# Replacements in a minibinder against a DUF3052 domain-containing protein

The target is a DUF3052 domain-containing protein from Actinomycetes.

Target sequence: MTDTDARARKLQLKPGSTLWIWPVGTATEHLAVSGFEGTDIDEADVAIIFAANQAEVDEVLAEHGDALAKTRVVWIVYAKGNKTDMNRDTLWVQLAEHGFKAVSQVSYSTTLSALRVRLLKDSERAPA

Starting binder sequence: NIFKKYYALLKNFNPDQVLELLEVINDIAVDTETDDEEDLKFFDKALFEADKYQRIIFDSDSKKEKKKALKKLIELGERVEKRAKEVEERLNQ

Computed backbone of the complex, before any changes:
Amino acid sequence: MTDTDARARKLQLKPGSTLWIWPVGTATEHLAVSGFEGTDIDEADVAIIFAANQAEVDEVLAEHGDALAKTRVVWIVYAKGNKTDMNRDTLWVQLAEHGFKAVSQVSYSTTLSALRVRLLKDSERAPA
Amino acid sequence: NIFKKYYALLKNFNPDQVLELLEVINDIAVDTETDDEEDLKFFDKALFEADKYQRIIFDSDSKKEKKKALKKLIELGERVEKRAKEVEERLNQ
Repeated sequence: MTDTDARARKLQLKPGSTLWIWPVGTATEHLAVSGFEGTDIDEADVAIIFAANQAEVDEVLAEHGDALAKTRVVWIVYAKGNKTDMNRDTLWVQLAEHGFKAVSQVSYSTTLSALRVRLLKDSERAPA
Repeated sequence: NIFKKYYALLKNFNPDQVLELLEVINDIAVDTETDDEEDLKFFDKALFEADKYQRIIFDSDSKKEKKKALKKLIELGERVEKRAKEVEERLNQ
């Protein structure tokens, strides 16, 4: 079993899954999976978001949130060890502000975590 | 047993600790190095079960179903840890 195959299993990739990677132009050394084709967000089975900081999380959710709400699996990849302005605690609050919540986590690499997120259900939303 | 502390979640649910529990299980299941086919089948099944329990814990409308799935997730973690230790012991012989 290769590291690529193992990481695909962690990320809930199935044979034939299509990927959407953000930001556009993310360097190939950040992609730990092979054998999966890229597609636009509306057709993607799995979305992988490499967020460097809180501002990038705001950006991707503001621009692509409606499409990400429909995506089967959405990962936000972020640095371990509180080395940026975001961590799991700040992400809890930030995600809720965009109408999303965390529902799983895996280690993406020795330095990165992948946090699985989804749109809040109507029952999980606070009344306005 | 590194999973014993998570039984407290059955009385005091904490979603951040459930995320930690899922991370530890998934990481052990993927990162345990073995070429034994039965070990690989065990760990692949563990990944499938962890995903199943995660979906119930976070998505079900039934408090009873969520609690049952959480207990099964913790028990899965104990089985995964035990199997990983057995693999390590075999490789050290």

All structures and effects on binding described here are computed rather than measured.

## 1. V30Q

Introduced into the binder, V30Q gives a predicted affinity that is severely compromised. In the starting design, our parent sequence, V30 sits on helix 2 and rests against target A6 and K10. With glutamine there, the binder cannot be placed reliably. A longer, polar side chain probably suits this small nonpolar contact poorly, and valine stays.

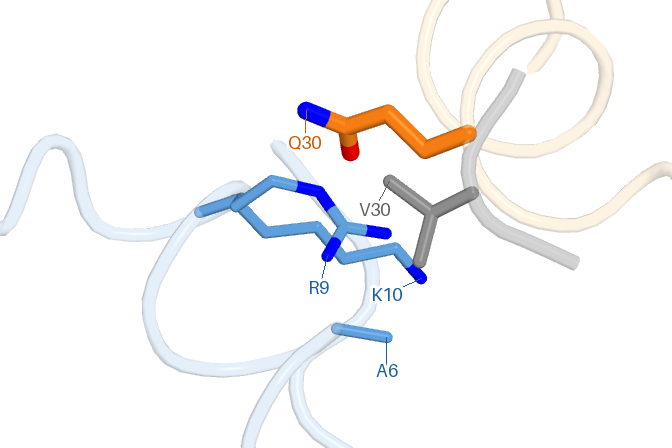
V30Q beside target A6, R9 and K10, with the old side chain in gray, the new one in orange and target residues in blue. Here and below, any dashes link polar atoms that lie close in one sampled model; the text follows the consensus of the predictions, so the two can differ.

## 2. L19H+D59G

The L19H+D59G variant is expected to bind far more weakly than the parent sequence. L19, on helix 2, nestles among target W92, A102, V103 and S104. D59, on helix 3, forms a salt bridge with target R118 and a backbone hydrogen bond to K121. No convincing complex emerges, and either a polar ring at the leucine site or the missing carboxylate could be responsible. Neither replacement is kept.

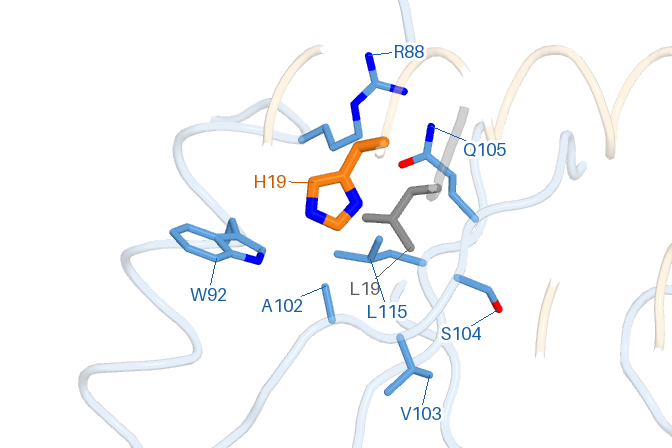
L19H among target residues including W92, A102, V103 and S104.

## 3. Q54I+D59E

Swap in Q54I+D59E and the design ends up a much weaker binder in the prediction. Q54, on helix 3, only grazes target V103, S104 and R116. Glutamate preserves the charge of binder D59 but carries it one methylene farther out, which might spoil the pairing with target R118. With two changes and no dependable structure, the cause remains open, and both are dropped.

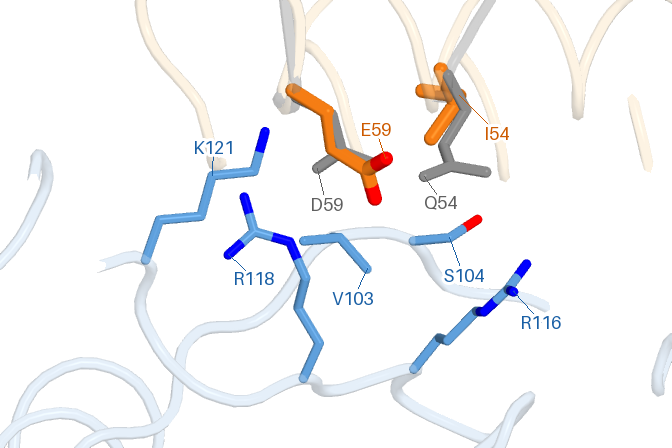
Q54I+D59E laid onto the parent's pose, with target V103, S104, R116, R118 and K121.

## 4. P15R+L22D

The computed affinity conferred by P15R+L22D trails that of the parent sequence, which is retained. Both positions lie on helix 2, with P15 against target W92 and L22 against target S104. The variant's placement is uncertain. Putting charges at two nonpolar contacts plausibly weakens the packing, though their shares cannot be separated.

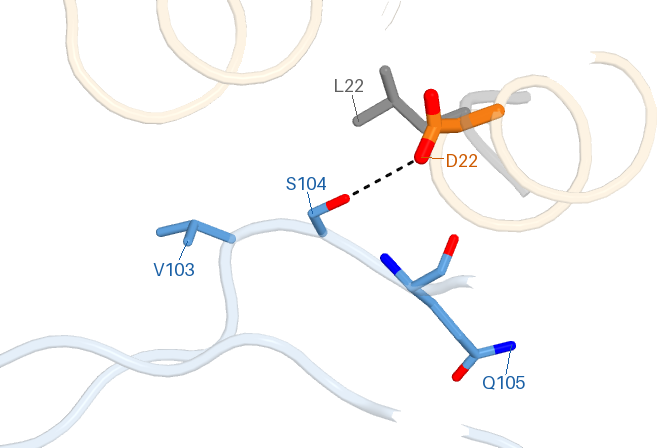
L22D next to target V103, S104 and Q105.

## 5. D51A

Relative to the parent sequence, D51A is predicted to bind far worse. D51, on helix 3, pairs with target R116, and the alanine variant finds no well-defined binding mode. Alanine removes both the charge and most of the side chain's reach, so either loss could matter. Aspartate is left in place.

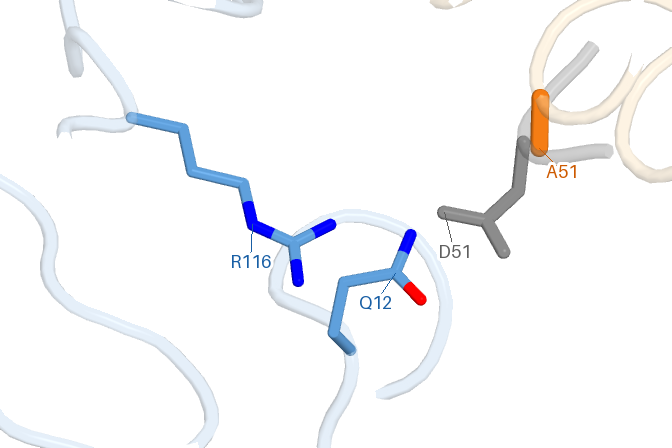
D51A with target Q12 and R116.

## 6. N26I

Introduced into helix 2, N26I greatly improves the modelled affinity. The asparagine lies against target V106, whereas isoleucine touches both V106 and K10. Elsewhere, binder D16 gains contact with target W92, and binder Q54 hydrogen-bonds to the backbone of target V103. A hydrocarbon side chain probably matches the valine and the aliphatic stem of the lysine better than an amide does. This variant becomes the parent sequence.

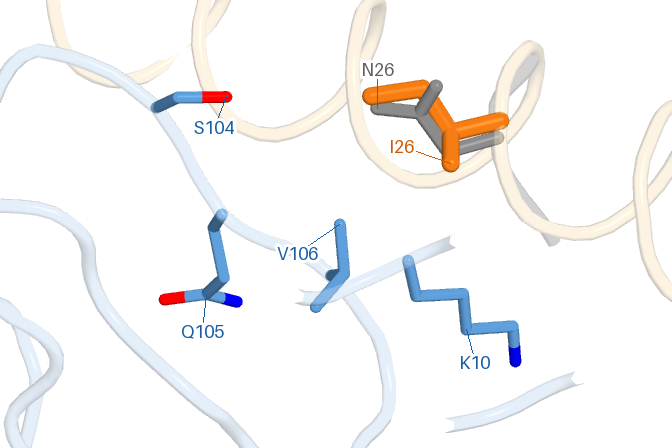
N26I with target K10, S104, Q105 and V106.

## 7. F58I

The F58I variant is predicted to show much weaker binding than the parent sequence and is set aside. F58, on helix 3, covers target V103 and makes a backbone hydrogen bond to R118. Isoleucine yields no trustworthy arrangement, so hydrophobicity alone seems insufficient. Its shorter, beta-branched shape may fit the site badly.

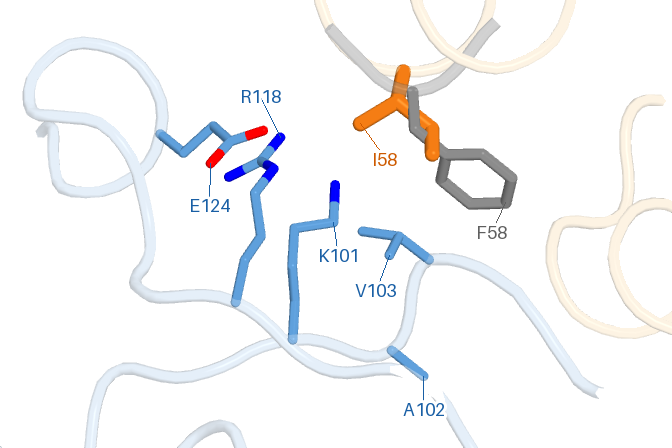
F58I near target K101, V103 and R118.

## 8. E20W+D59Q

Swap in E20W+D59Q and predicted binding ends up far weaker. E20, on helix 2, only brushes target R88, while tryptophan lies against it. Binder Q59 keeps the backbone hydrogen bond to target K121 but loses the salt bridge to R118. That loss is the likelier culprit, although this pair alone cannot establish it. Neither replacement goes forward.

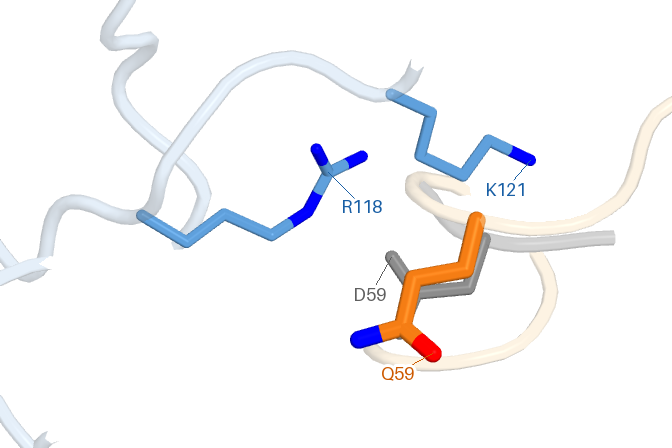
D59Q with target R118 and K121.

## 9. D59Q

The expected affinity conferred by D59Q alone falls far below that of the parent sequence, so this replacement does harm even without the tryptophan. This time the complex is poorly defined. A neutral amide presumably cannot stand in for the carboxylate facing target R118, and the binder keeps D59.

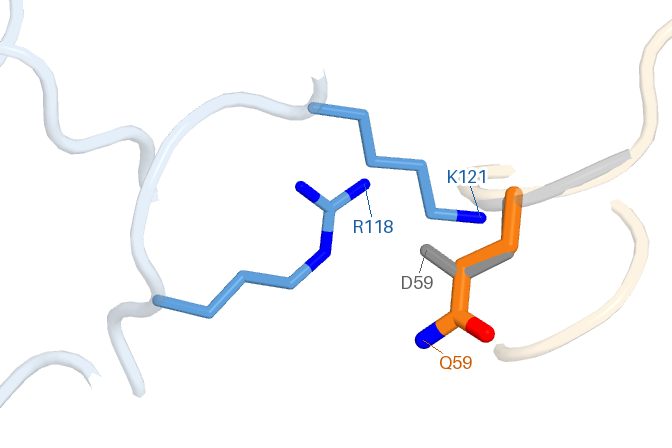
D59Q superimposed on the parent's pose, beside target R118 and K121.

## 10. D31M

Relative to the parent sequence, D31M is computed to bind much worse. D31, on helix 2, forms a salt bridge with target K10, whereas methionine merely skims target D3 and K10. Binder D27 also loses its packing and hydrogen bond with target S107, and binder D16 loses its packing against target W92. The charge pair may therefore help seat the whole helix, and it is retained.

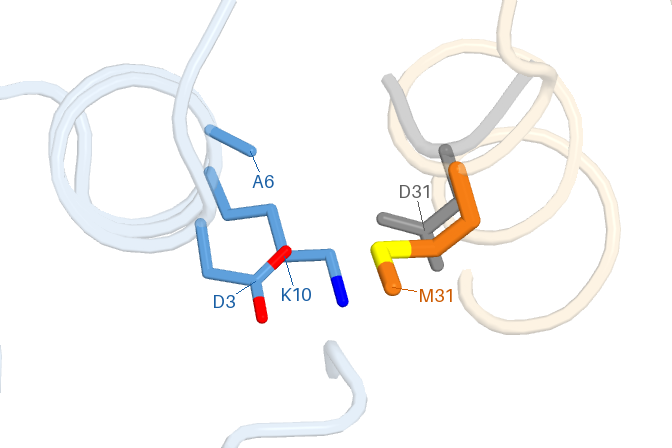
D31M near target D3, A6 and K10.

## 11. D59Y

Introduced into the binder, D59Y sharply reduces the predicted affinity and is discarded. No reliable pose is available to inspect, but tyrosine is bulky and cannot reproduce the salt bridge to target R118. Together with the glycine, glutamate and glutamine variants, this suggests a preference for a short acid, although the first two came with other replacements.

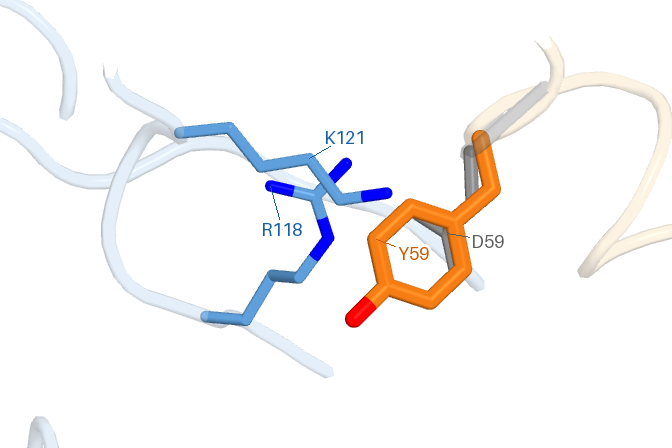
D59Y laid onto the parent's pose, with target R118 and K121.

## 12. E20D

The E20D variant is expected to bind more strongly than the parent sequence. Where glutamate hardly engages target R88, aspartate forms a salt bridge with it. Binder D16 adds a backbone hydrogen bond to the same arginine, and binder E23 gains a hydrogen bond to the backbone of target S107. Since the charge is unchanged, the shorter side chain probably positions it better. E20D joins N26I in the parent sequence.

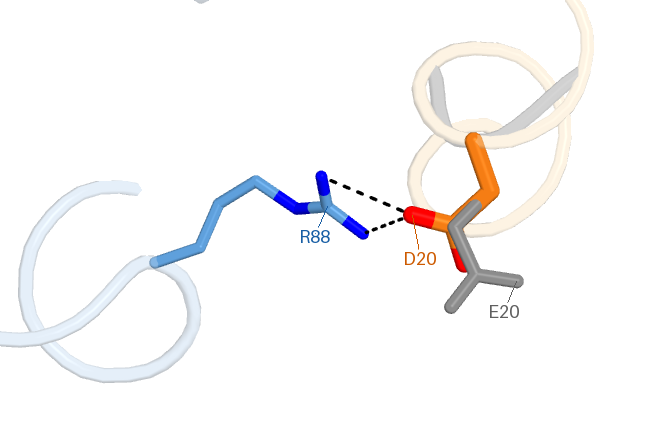
E20D beside target R88.

## 13. D16M+D51L

Swap in D16M+D51L and the design ends up a stronger predicted binder. D16, on helix 2, has a salt bridge to target R88 and hydrogen bonds to R88 and W92, but sits near the like charge of target D89. Methionine simply packs against R88 and W92. On helix 3, L51 trades aspartate's salt bridge to target R116 and hydrogen bond to Q12 for packing against Q12. Binder L19 loses touch with target W92.

Relief of repulsion and new nonpolar contact may outweigh these losses, but neither replacement can be credited separately. Given the D51A result, position 51 may need bulk more than charge, or the other replacements may compensate. Both enter the parent sequence.

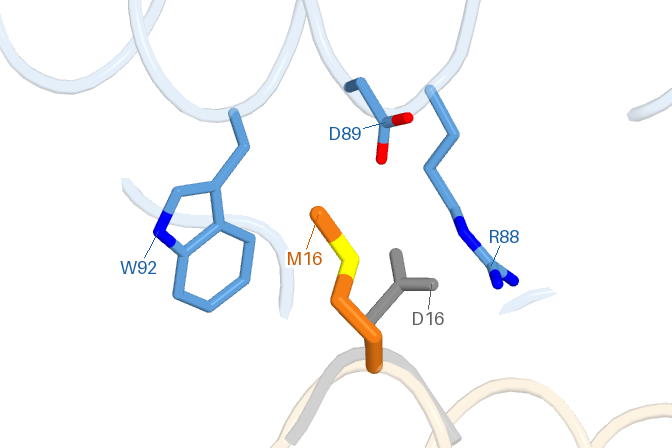
D16M among target R88, D89 and W92.

## 14. E23N+D44L

The modelled affinity conferred by E23N+D44L roughly equals that of the parent sequence. On helix 2, N23 keeps glutamate's contacts with target Q105 and V106, adds a main-chain hydrogen bond with Q105 and loses the bond to the S107 backbone. Binder D27 gains a hydrogen bond to that serine. On helix 3, L44 leans on target R9 where aspartate made a salt bridge. These exchanges may be individually neutral or may cancel, and neither is adopted.

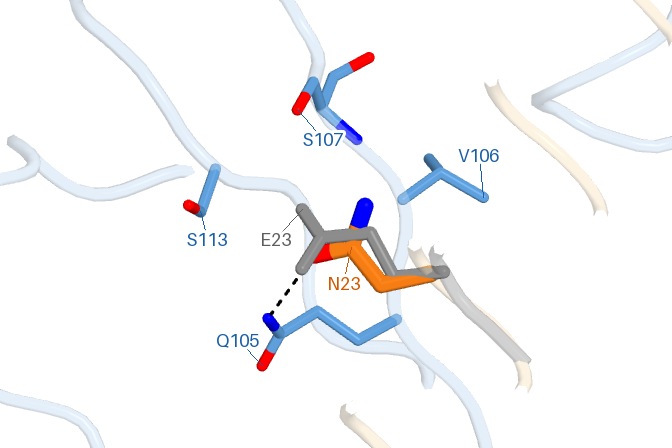
E23N with target Q105, V106, S107 and S113.

## 15. P15E

Relative to the parent sequence, P15E is predicted to bind about the same. Glutamate maintains the contact with target W92 and adds a salt bridge to K101. Binder L19 regains target W92, while binder E23 loses its hydrogen bond to the target S107 backbone. The new charge pair may only just repay the cost of shedding water. Proline stays.

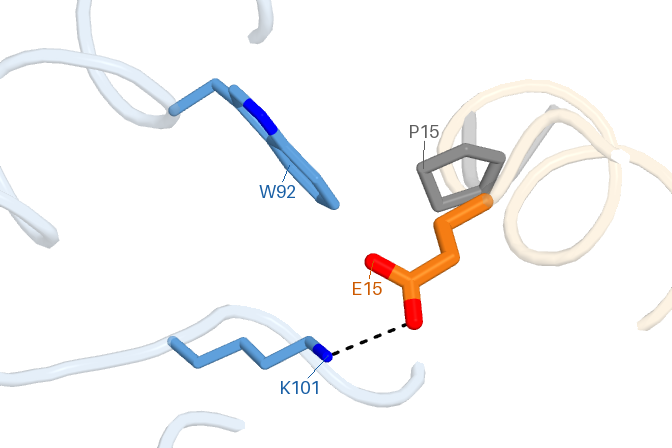
P15E beside target W92 and K101.

## 16. F58Q

Introduced into the binder, F58Q leaves the computed affinity essentially conserved. Phenylalanine lies against target K101 and V103. Glutamine keeps the V103 packing and the backbone hydrogen bond to target R118, and adds hydrogen bonds to K101 and the V103 backbone. These apparently make up for the ring, perhaps because glutamine has a reach that isoleucine, tried in an earlier parent, lacks. The parent sequence is unchanged.

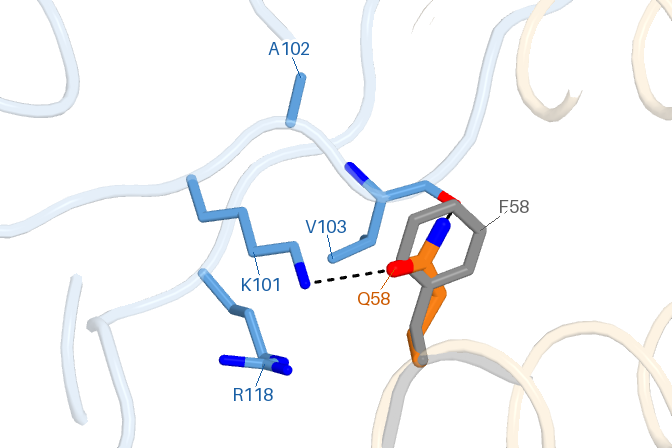
F58Q with target K101, A102, V103 and R118.

## The best design and what the target favors

The best design carries D16M+E20D+N26I+D51L. It is predicted to bind far better than the start, through a confidently modelled interface.

Final binder sequence: NIFKKYYALLKNFNPMQVLDLLEVIIDIAVDTETDDEEDLKFFDKALFEALKYQRIIFDSDSKKEKKKALKKLIELGERVEKRAKEVEERLNQ

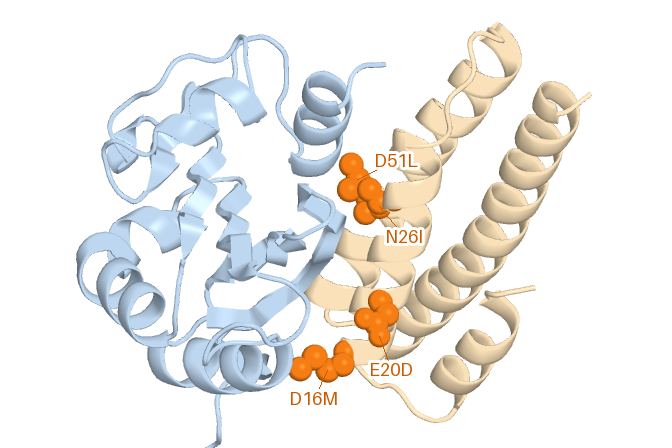
The final complex, with the target in pale blue, the binder in pale orange and side chains that differ from the start as orange spheres.

The predictions favor a binder whose helices 2 and 3 cover the target strand from K101 to S107 and its neighboring helices. Nonpolar side chains suit binder position 26, against target V106, and position 30, against target A6 and K10. Binder P15, M16, L19 and L22 extend that surface, though their individual contributions are less certain and position 15 accepts glutamate. Binder E23 and Q54 supply hydrogen bonds to the strand's backbone.

Around this packing, the predictions favor short acids facing the target's basic residues: binder D20 for R88, D31 for K10 and D59 for R118. Binder position 51 can carry aspartate or, at least alongside M16, leucine, while position 58 takes phenylalanine or glutamine. The replacements to avoid are glutamine at 30, alanine at 51, isoleucine at 58 and, on the evidence of those tried, any that remove the acid at 31 or 59.